The site on this target, a DUF6036 family nucleotidyltransferase from Betaproteobacteria, posed a problem of mixed chemistry. A hydrophobic surface formed largely by helices lay between a loop carrying a glutamate and another rich in arginine and lysine. A binder had to cover the greasy side chains while accommodating the charges around them.

Target sequence: MMREELEHIIRASGDITDQCEFVIVGSQSMLGSVPSPEAVFTVSMEADIYPLQAPELADRIDGAIGEGSQFHQSYGYYAQGVGPDTATLPKDWMQRVHRVQNGNTNDRVGYCLGVLDLFLAKAAAGRSKPRVLHGAV

The starting binder had two helices and 72 residues: QESEKEKIKEKMYRIVYEYFKAQDEFEKMEKNLKENGESPEELEELEEMFDRLEEKFLKRLIKFEKKLEEAQ

The predicted pose of the binder on its target:
Amino acid sequence: MMREELEHIIRASGDITDQCEFVIVGSQSMLGSVPSPEAVFTVSMEADIYPLQAPELADRIDGAIGEGSQFHQSYGYYAQGVGPDTATLPKDWMQRVHRVQNGNTNDRVGYCLGVLDLFLAKAAAGRSKPRVLHGAV
Amino acid sequence: QESEKEKIKEKMYRIVYEYFKAQDEFEKMEKNLKENGESPEELEELEEMFDRLEEKFLKRLIKFEKKLEEAQ
């Protein structure tokens, strides 16, 4: 998805949940540090997101702007509301996030995972046992 | 300087995207082994092979992270 589409999802998530801070996990985290990636990296239309301070409200995001919603039908992109336990992250992951916050997000902030944290989260999610190289977990 | 940092970051995220594709293929292979009632040894061999692949991806990411620091 494009950077502006992620910004729209952050704004909509704020309107749905009355929250100001969101975590972006998964492949769209790239848009936090690389706002105009090559077209091959824009094929996915799903943004994985949760409210930082109220992660239980992620189900409202999924219900309102998720896959198959009117939002998805109207715009062609969508959110997936995820739990914070969906991503196993190193303790200092917040120090490496990239912020997405502007007028288009209505001043709500999306915290996009840094590249190493994104890799480690995906590696942990697919495995039953951590390794030393995954050692931040 | 800023442009160099962005190019390095894009390469790092490209490595992560290739890893996502590799993990998706591993999950398909793992599911197929479980459904066909294959031995625990075959499943463990597949997991070890993928662990070595993950290690290669992580080493590449660390290498580019060092380049990013040097670009400062």

All structures and binding outcomes here came from a structure prediction model, and none was measured. Each design was compared with the baseline, meaning the best design up to that point.

Per the model, Y13I in the binder's first helix, together with E65D in its second, probably enhanced recognition of the target greatly. The tyrosine had rested on target M30, V115 and L118 and hydrogen-bonded to the backbone of L113 and V115. Isoleucine gave up those bonds and L118 but added target V34 and F41, suggesting that a branched hydrocarbon suited this hydrophobic patch. The shorter D65 only grazed target L116. Neither replacement could be credited alone, and both entered the baseline.

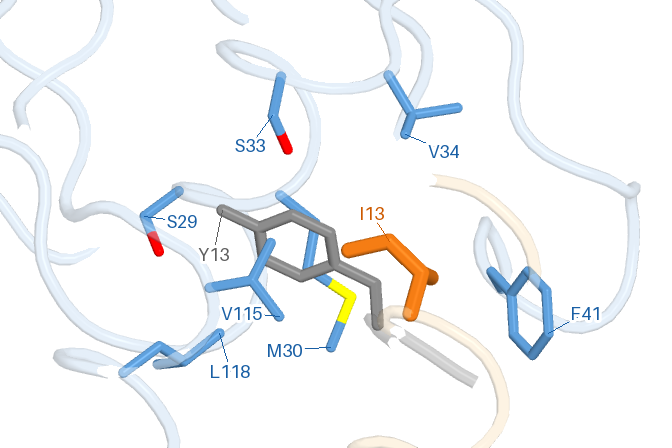
Y13I is shown near target M30, V34, F41 and V115, with the old side chain gray, the new one orange and target residues blue. Each close-up shows one of several predicted models, with close polar atoms joined by dashes; the description keeps to bonds found in a majority of the models.

As I read the prediction, R14L in the first helix was a loss for binding. Arginine had formed a salt bridge with target E38 while lying against F41. Leucine could not pair with the acid and scarcely reached the ring, so both charge and length seemed to matter. R14 stayed.

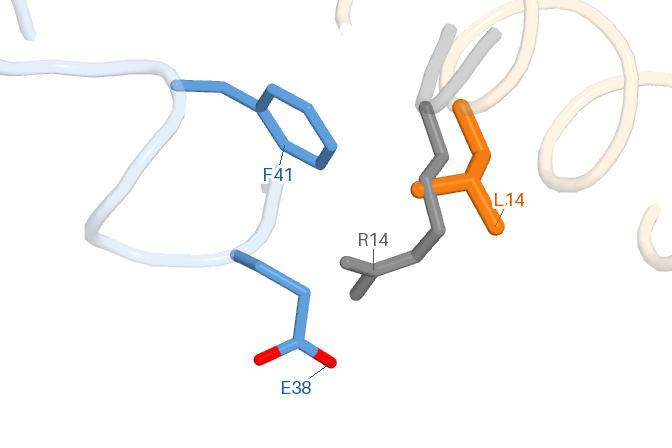
R14L is shown with target E38 and F41.

From what the model said, Y19W in the first helix likely diminished binding severely. Tryptophan touched the same target residues as tyrosine: F119, K122 and A123. However, binder I13 lost target V115, and binder Q23 lost a hydrogen bond to target K122. The larger ring may have disturbed the seating of the helix, and it was dropped.

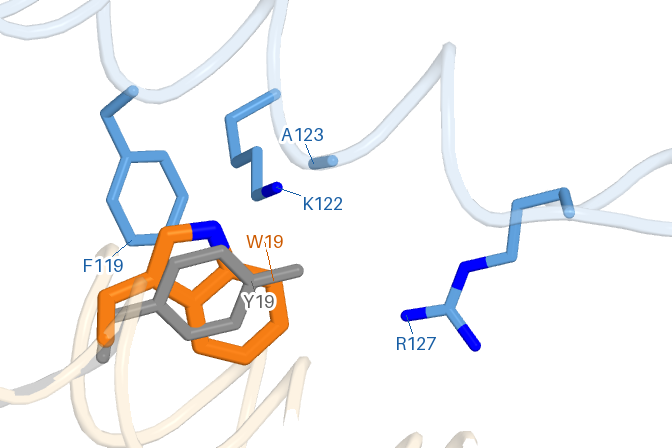
Y19W is shown with target F119, K122, A123 and R127.

For M12L, also in the first helix, the model's output was greatly impaired binding. Methionine had lain against target V115, and with leucine the binder could not be placed reliably. A flexible, unbranched chain may have fitted where a branched one could not, though there were no dependable contacts to check this against. M12 remained.

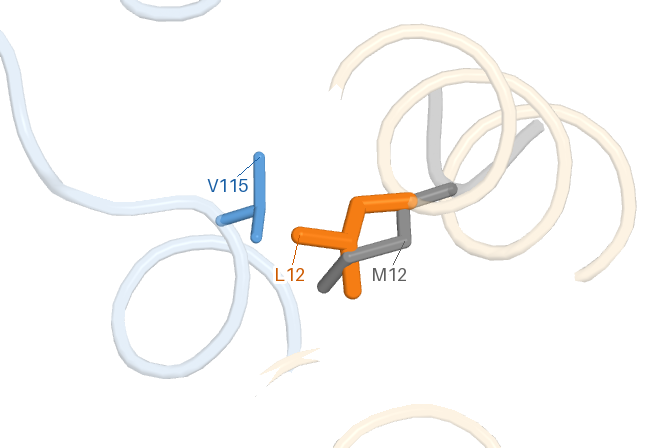
M12L is shown beside target V115.

With K9N, early in the first helix, the predicted interface was better than the baseline's. Lysine had only brushed target S33 and V34, whereas asparagine settled against S33, perhaps because a short, neutral side chain fitted this edge more easily. Binder D65 gained contact with target L116, while binder L61 lost it and binder V16 lost target M30. N9 was carried forward.

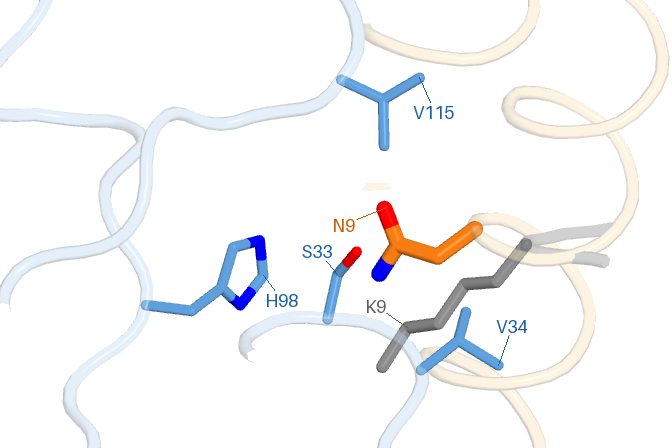
K9N is shown with target S33, V34, H98 and V115.

According to the model, E10F at the next position probably impaired recognition. Both glutamate and phenylalanine lay against target V34, so the ring gained no new partner, and binder D65 slipped off target L116. The contacts offered little further explanation, and E10 was kept.

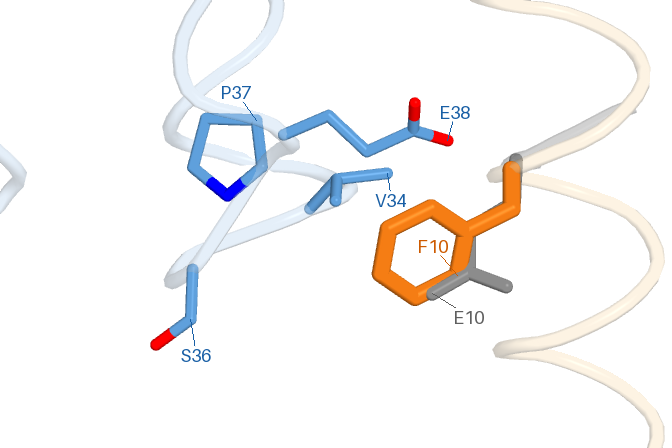
E10F is shown with target V34, S36, P37 and E38.

I took the prediction for Q23D in the first helix, combined with L61W in the second, as a large loss for binding. Glutamine had leaned on target K122 and hydrogen-bonded to its backbone, and leucine had touched target F119. The new design had no trustworthy docking arrangement. Aspartate may have been too short or tryptophan too bulky, but their effects could not be separated, and neither was adopted.

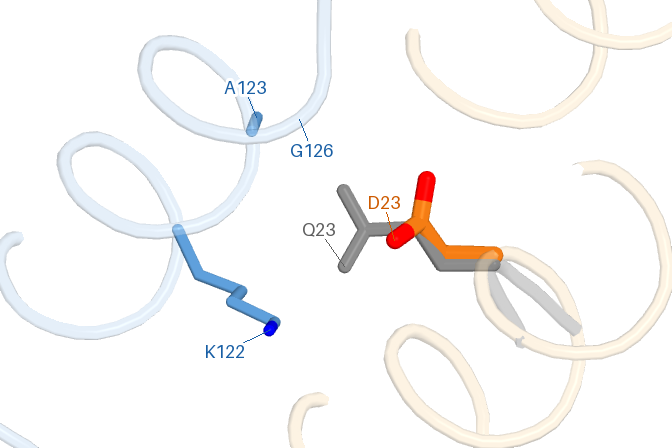
Q23D is shown near target K122, A123 and G126, with the variant laid onto the earlier design's pose.

Going by the model, E54D in the second helix likely had no real effect on binding. Glutamate had touched target A123, whereas aspartate formed a salt bridge with target R127 and met L133. Binder F50 also reached target R127. A new ion pair need not bring a net gain, since its charges must shed water to meet. The baseline stood.

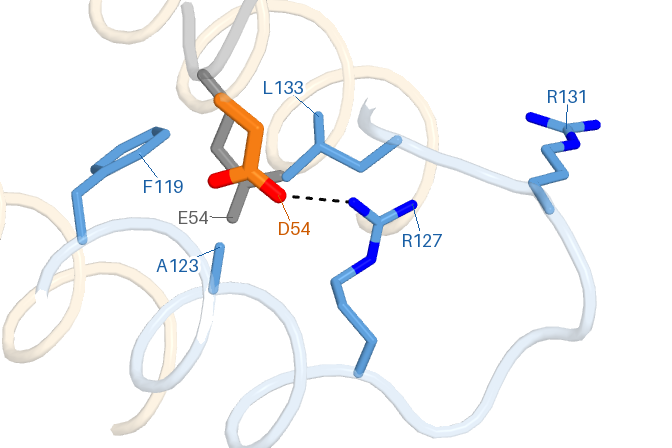
E54D is shown with target A123, R127, R131 and L133.

The computed result for E47M with L58G, both in the second helix, was much weaker binding. E47 had no lasting partner, and methionine merely skimmed target R131. Glycine removed the leucine side chain that had covered target F119. Glycine also tends to destabilize helices, making L58G the more plausible cause, although it was not tested alone. Both were discarded.

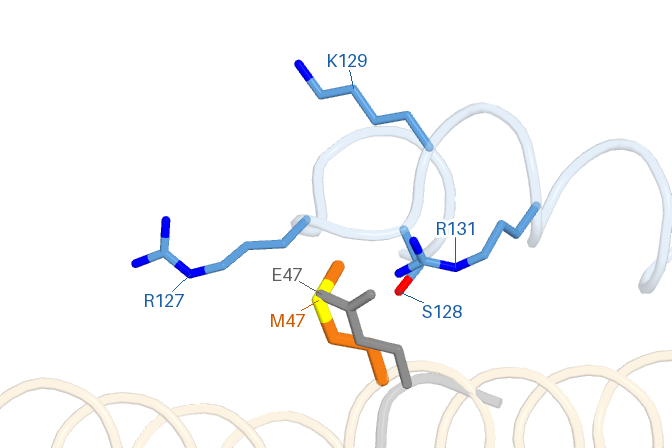
E47M is shown with target R127, S128, K129 and R131.

With E10V in the first helix, the modelled interface was about equal to the baseline's. Valine touched target V34 just as glutamate had. The acid therefore seemed dispensable, and the earlier setback with phenylalanine may have reflected size or shape more than lost charge. Valine was not taken up.

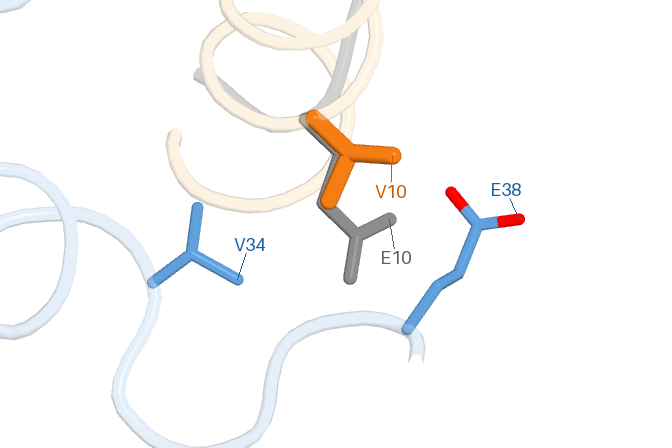
E10V is shown with target V34 and E38.

Per the model, E54V in the second helix probably left recognition intact. Valine traded target A123 for V132 and L133, and binder E55 also met target V132. Two acids and a small hydrocarbon had now performed alike here, which suggested a tolerant position. E54 was retained.

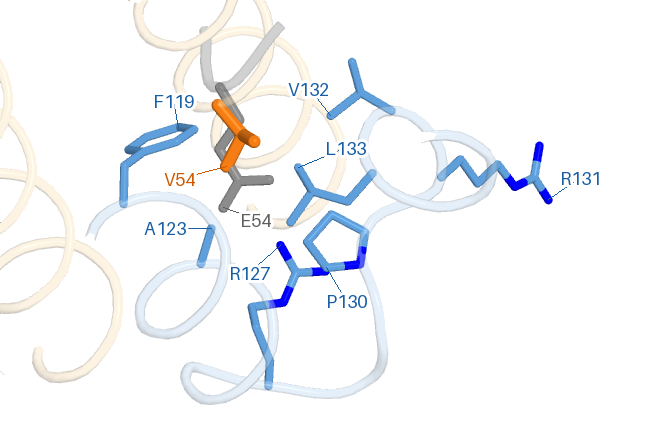
E54V is shown with target A123, R127, V132 and L133.

My reading of the prediction for Q23R, in the first helix, was a gain for binding. Arginine kept glutamine's hydrogen bond to the backbone of target K122, added one to the backbone of A125, and lay against R127. Binder F26 also gained target R127, and binder E47 hydrogen-bonded to target S128. A long hydrogen-bond donor apparently engaged this loop well enough to offset the like charge of target R131 nearby. R23 joined the baseline.

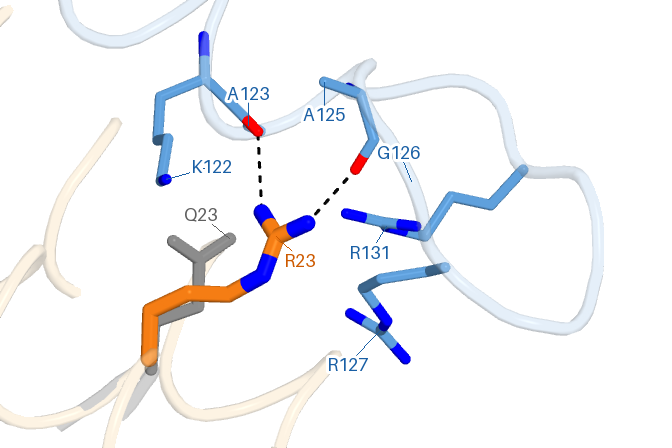
Q23R is shown with target K122, A125, R127 and R131.

From the model's account, R23E at that same position likely diminished binding. Glutamate formed a salt bridge with target K122 but lost both backbone hydrogen bonds, which its carboxylate could not donate. The F26 and E47 contacts with the target loop vanished, and binder F20 lost target L118. Holding the backbone seemed to be worth more than matching the local charge, so R23 stayed.

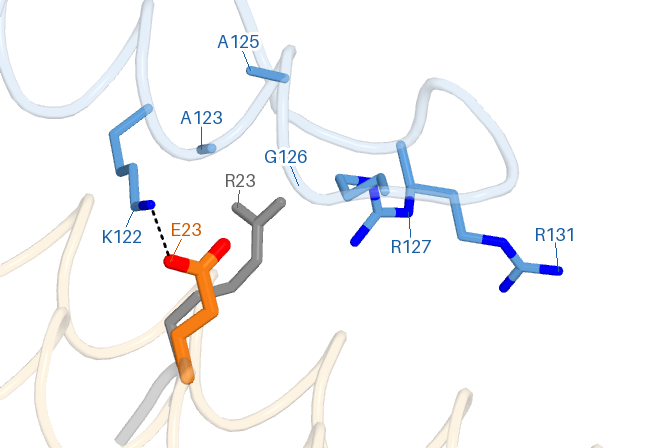
R23E is shown with target K122, A125, R127 and R131.

Model output for E41A, in the binder's second helix, was essentially unaltered binding. Neither side chain made sustained contact with the target, so there was little to gain or lose. The baseline was unchanged.

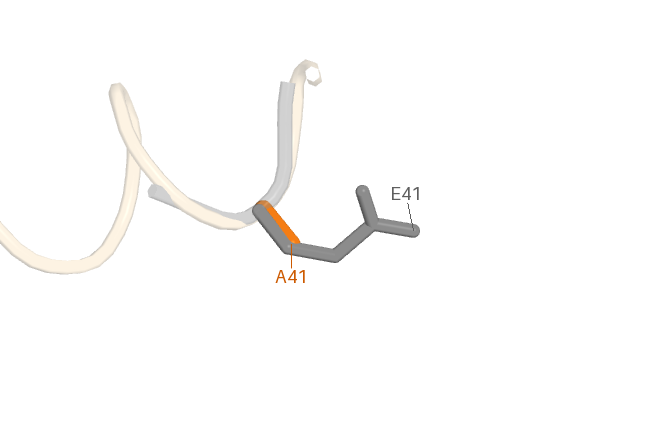
E41A is shown with no target residue close enough to be drawn.

With V16F and K34Y, both in the first helix, the predicted interface was far worse than the baseline's. Valine had sat against target V115 and L118, while phenylalanine kept L118 and shifted toward F119 and K122. Binder Y19 lost target K122 and A123, and binder F20 lost target L118, as though the new ring had crowded its neighbors. Binder K34 had grazed target S128, and tyrosine found no steady partner. Crowding at position 16 was a reasonable but unproven cause, and the pair was rejected.

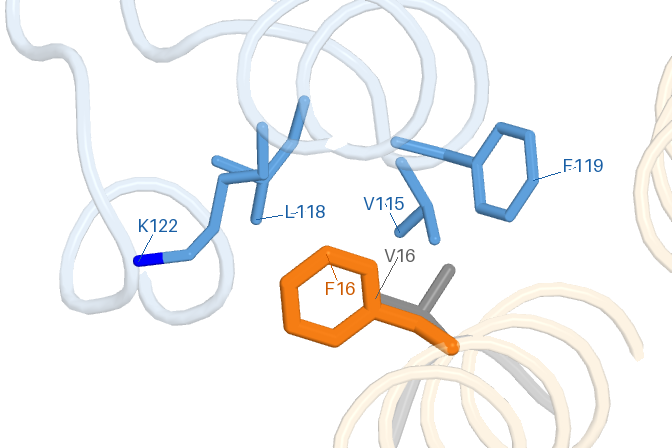
V16F is shown with target V115, L118, F119 and K122.

In the model, F57Y in the second helix probably left recognition about as it was. Either ring rested on target F119, so the added hydroxyl appeared to be tolerated. Binder F26 and E47 lost their contacts with the target loop without an evident penalty, a caution against overvaluing those contacts. F57 was kept.

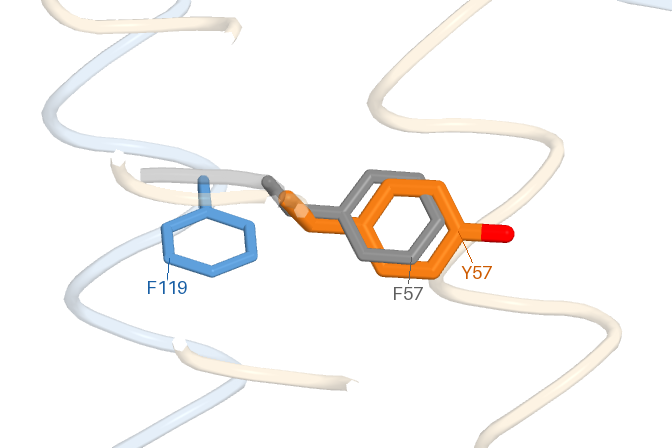
F57Y is shown beside target F119.

As I saw it, Y19E in the first helix was a heavy predicted loss for binding. Glutamate retained target F119 but let go of K122 and A123. Binder R14 also lost target F41, and binder V16 lost target V115 and L118. With both tryptophan and glutamate faring poorly, this position appeared to need a ring of about tyrosine's size. Y19 stayed.

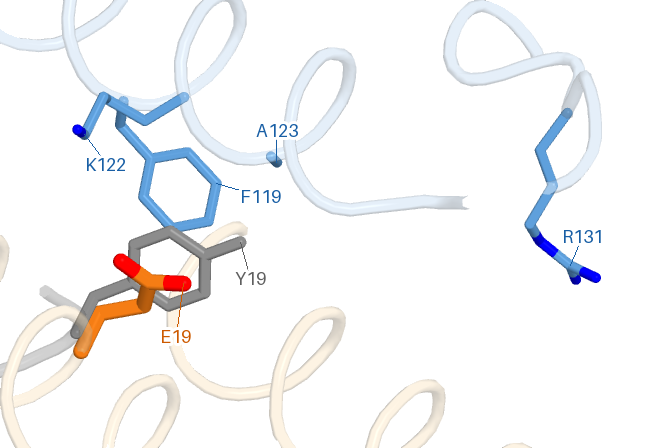
Y19E is shown with target F119, K122, A123 and R131.

The best design overall carried K9N, Y13I, Q23R and E65D. Its modelled interface was confident, and it was predicted to bind far better than the start.

Final sequence: QESEKEKINEKMIRIVYEYFKARDEFEKMEKNLKENGESPEELEELEEMFDRLEEKFLKRLIKFDKKLEEAQ

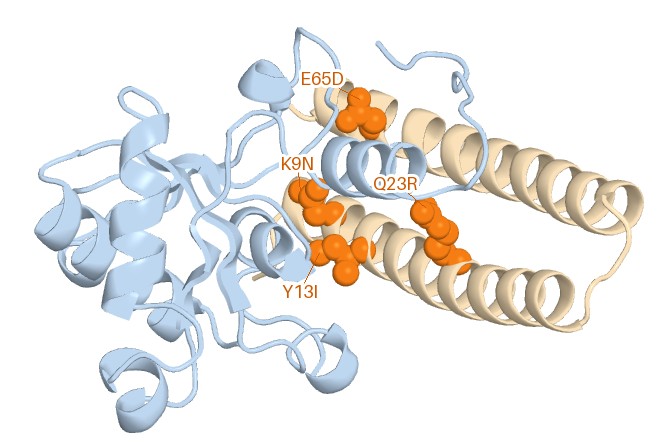
The final complex is shown with the target pale blue, the binder pale orange and the side chains that differ from the start as orange spheres.

Taken together, the predictions favored a closely fitted hydrophobic face on the binder's first helix. It had flexible M12 against target V115 and L116, compact I13 and V16 over the patch formed by target M30, V34, F41, V115 and L118, and Y19 across target F119, K122 and A123. From the second helix, binder F57, L58 and L61 added hydrophobic cover for target F119. The evidence for positions 13, 16, 58 and 61 came only from paired replacements.

Around that core, the predictions favored a short polar residue at binder position 9, arginine at 14 to pair with target E38, and arginine at 23 to hydrogen-bond to the backbone of target K122 and A125. Binder positions 41 and 54 tolerated the replacements tried, as did 10 for valine and 57 for tyrosine. The choices to avoid were leucine at 12 or 14, phenylalanine at 10, tryptophan or glutamate at 19, and glutamate at 23. Less certainly, the predictions also argued against large rings at 16 or 61 and glycine at 58.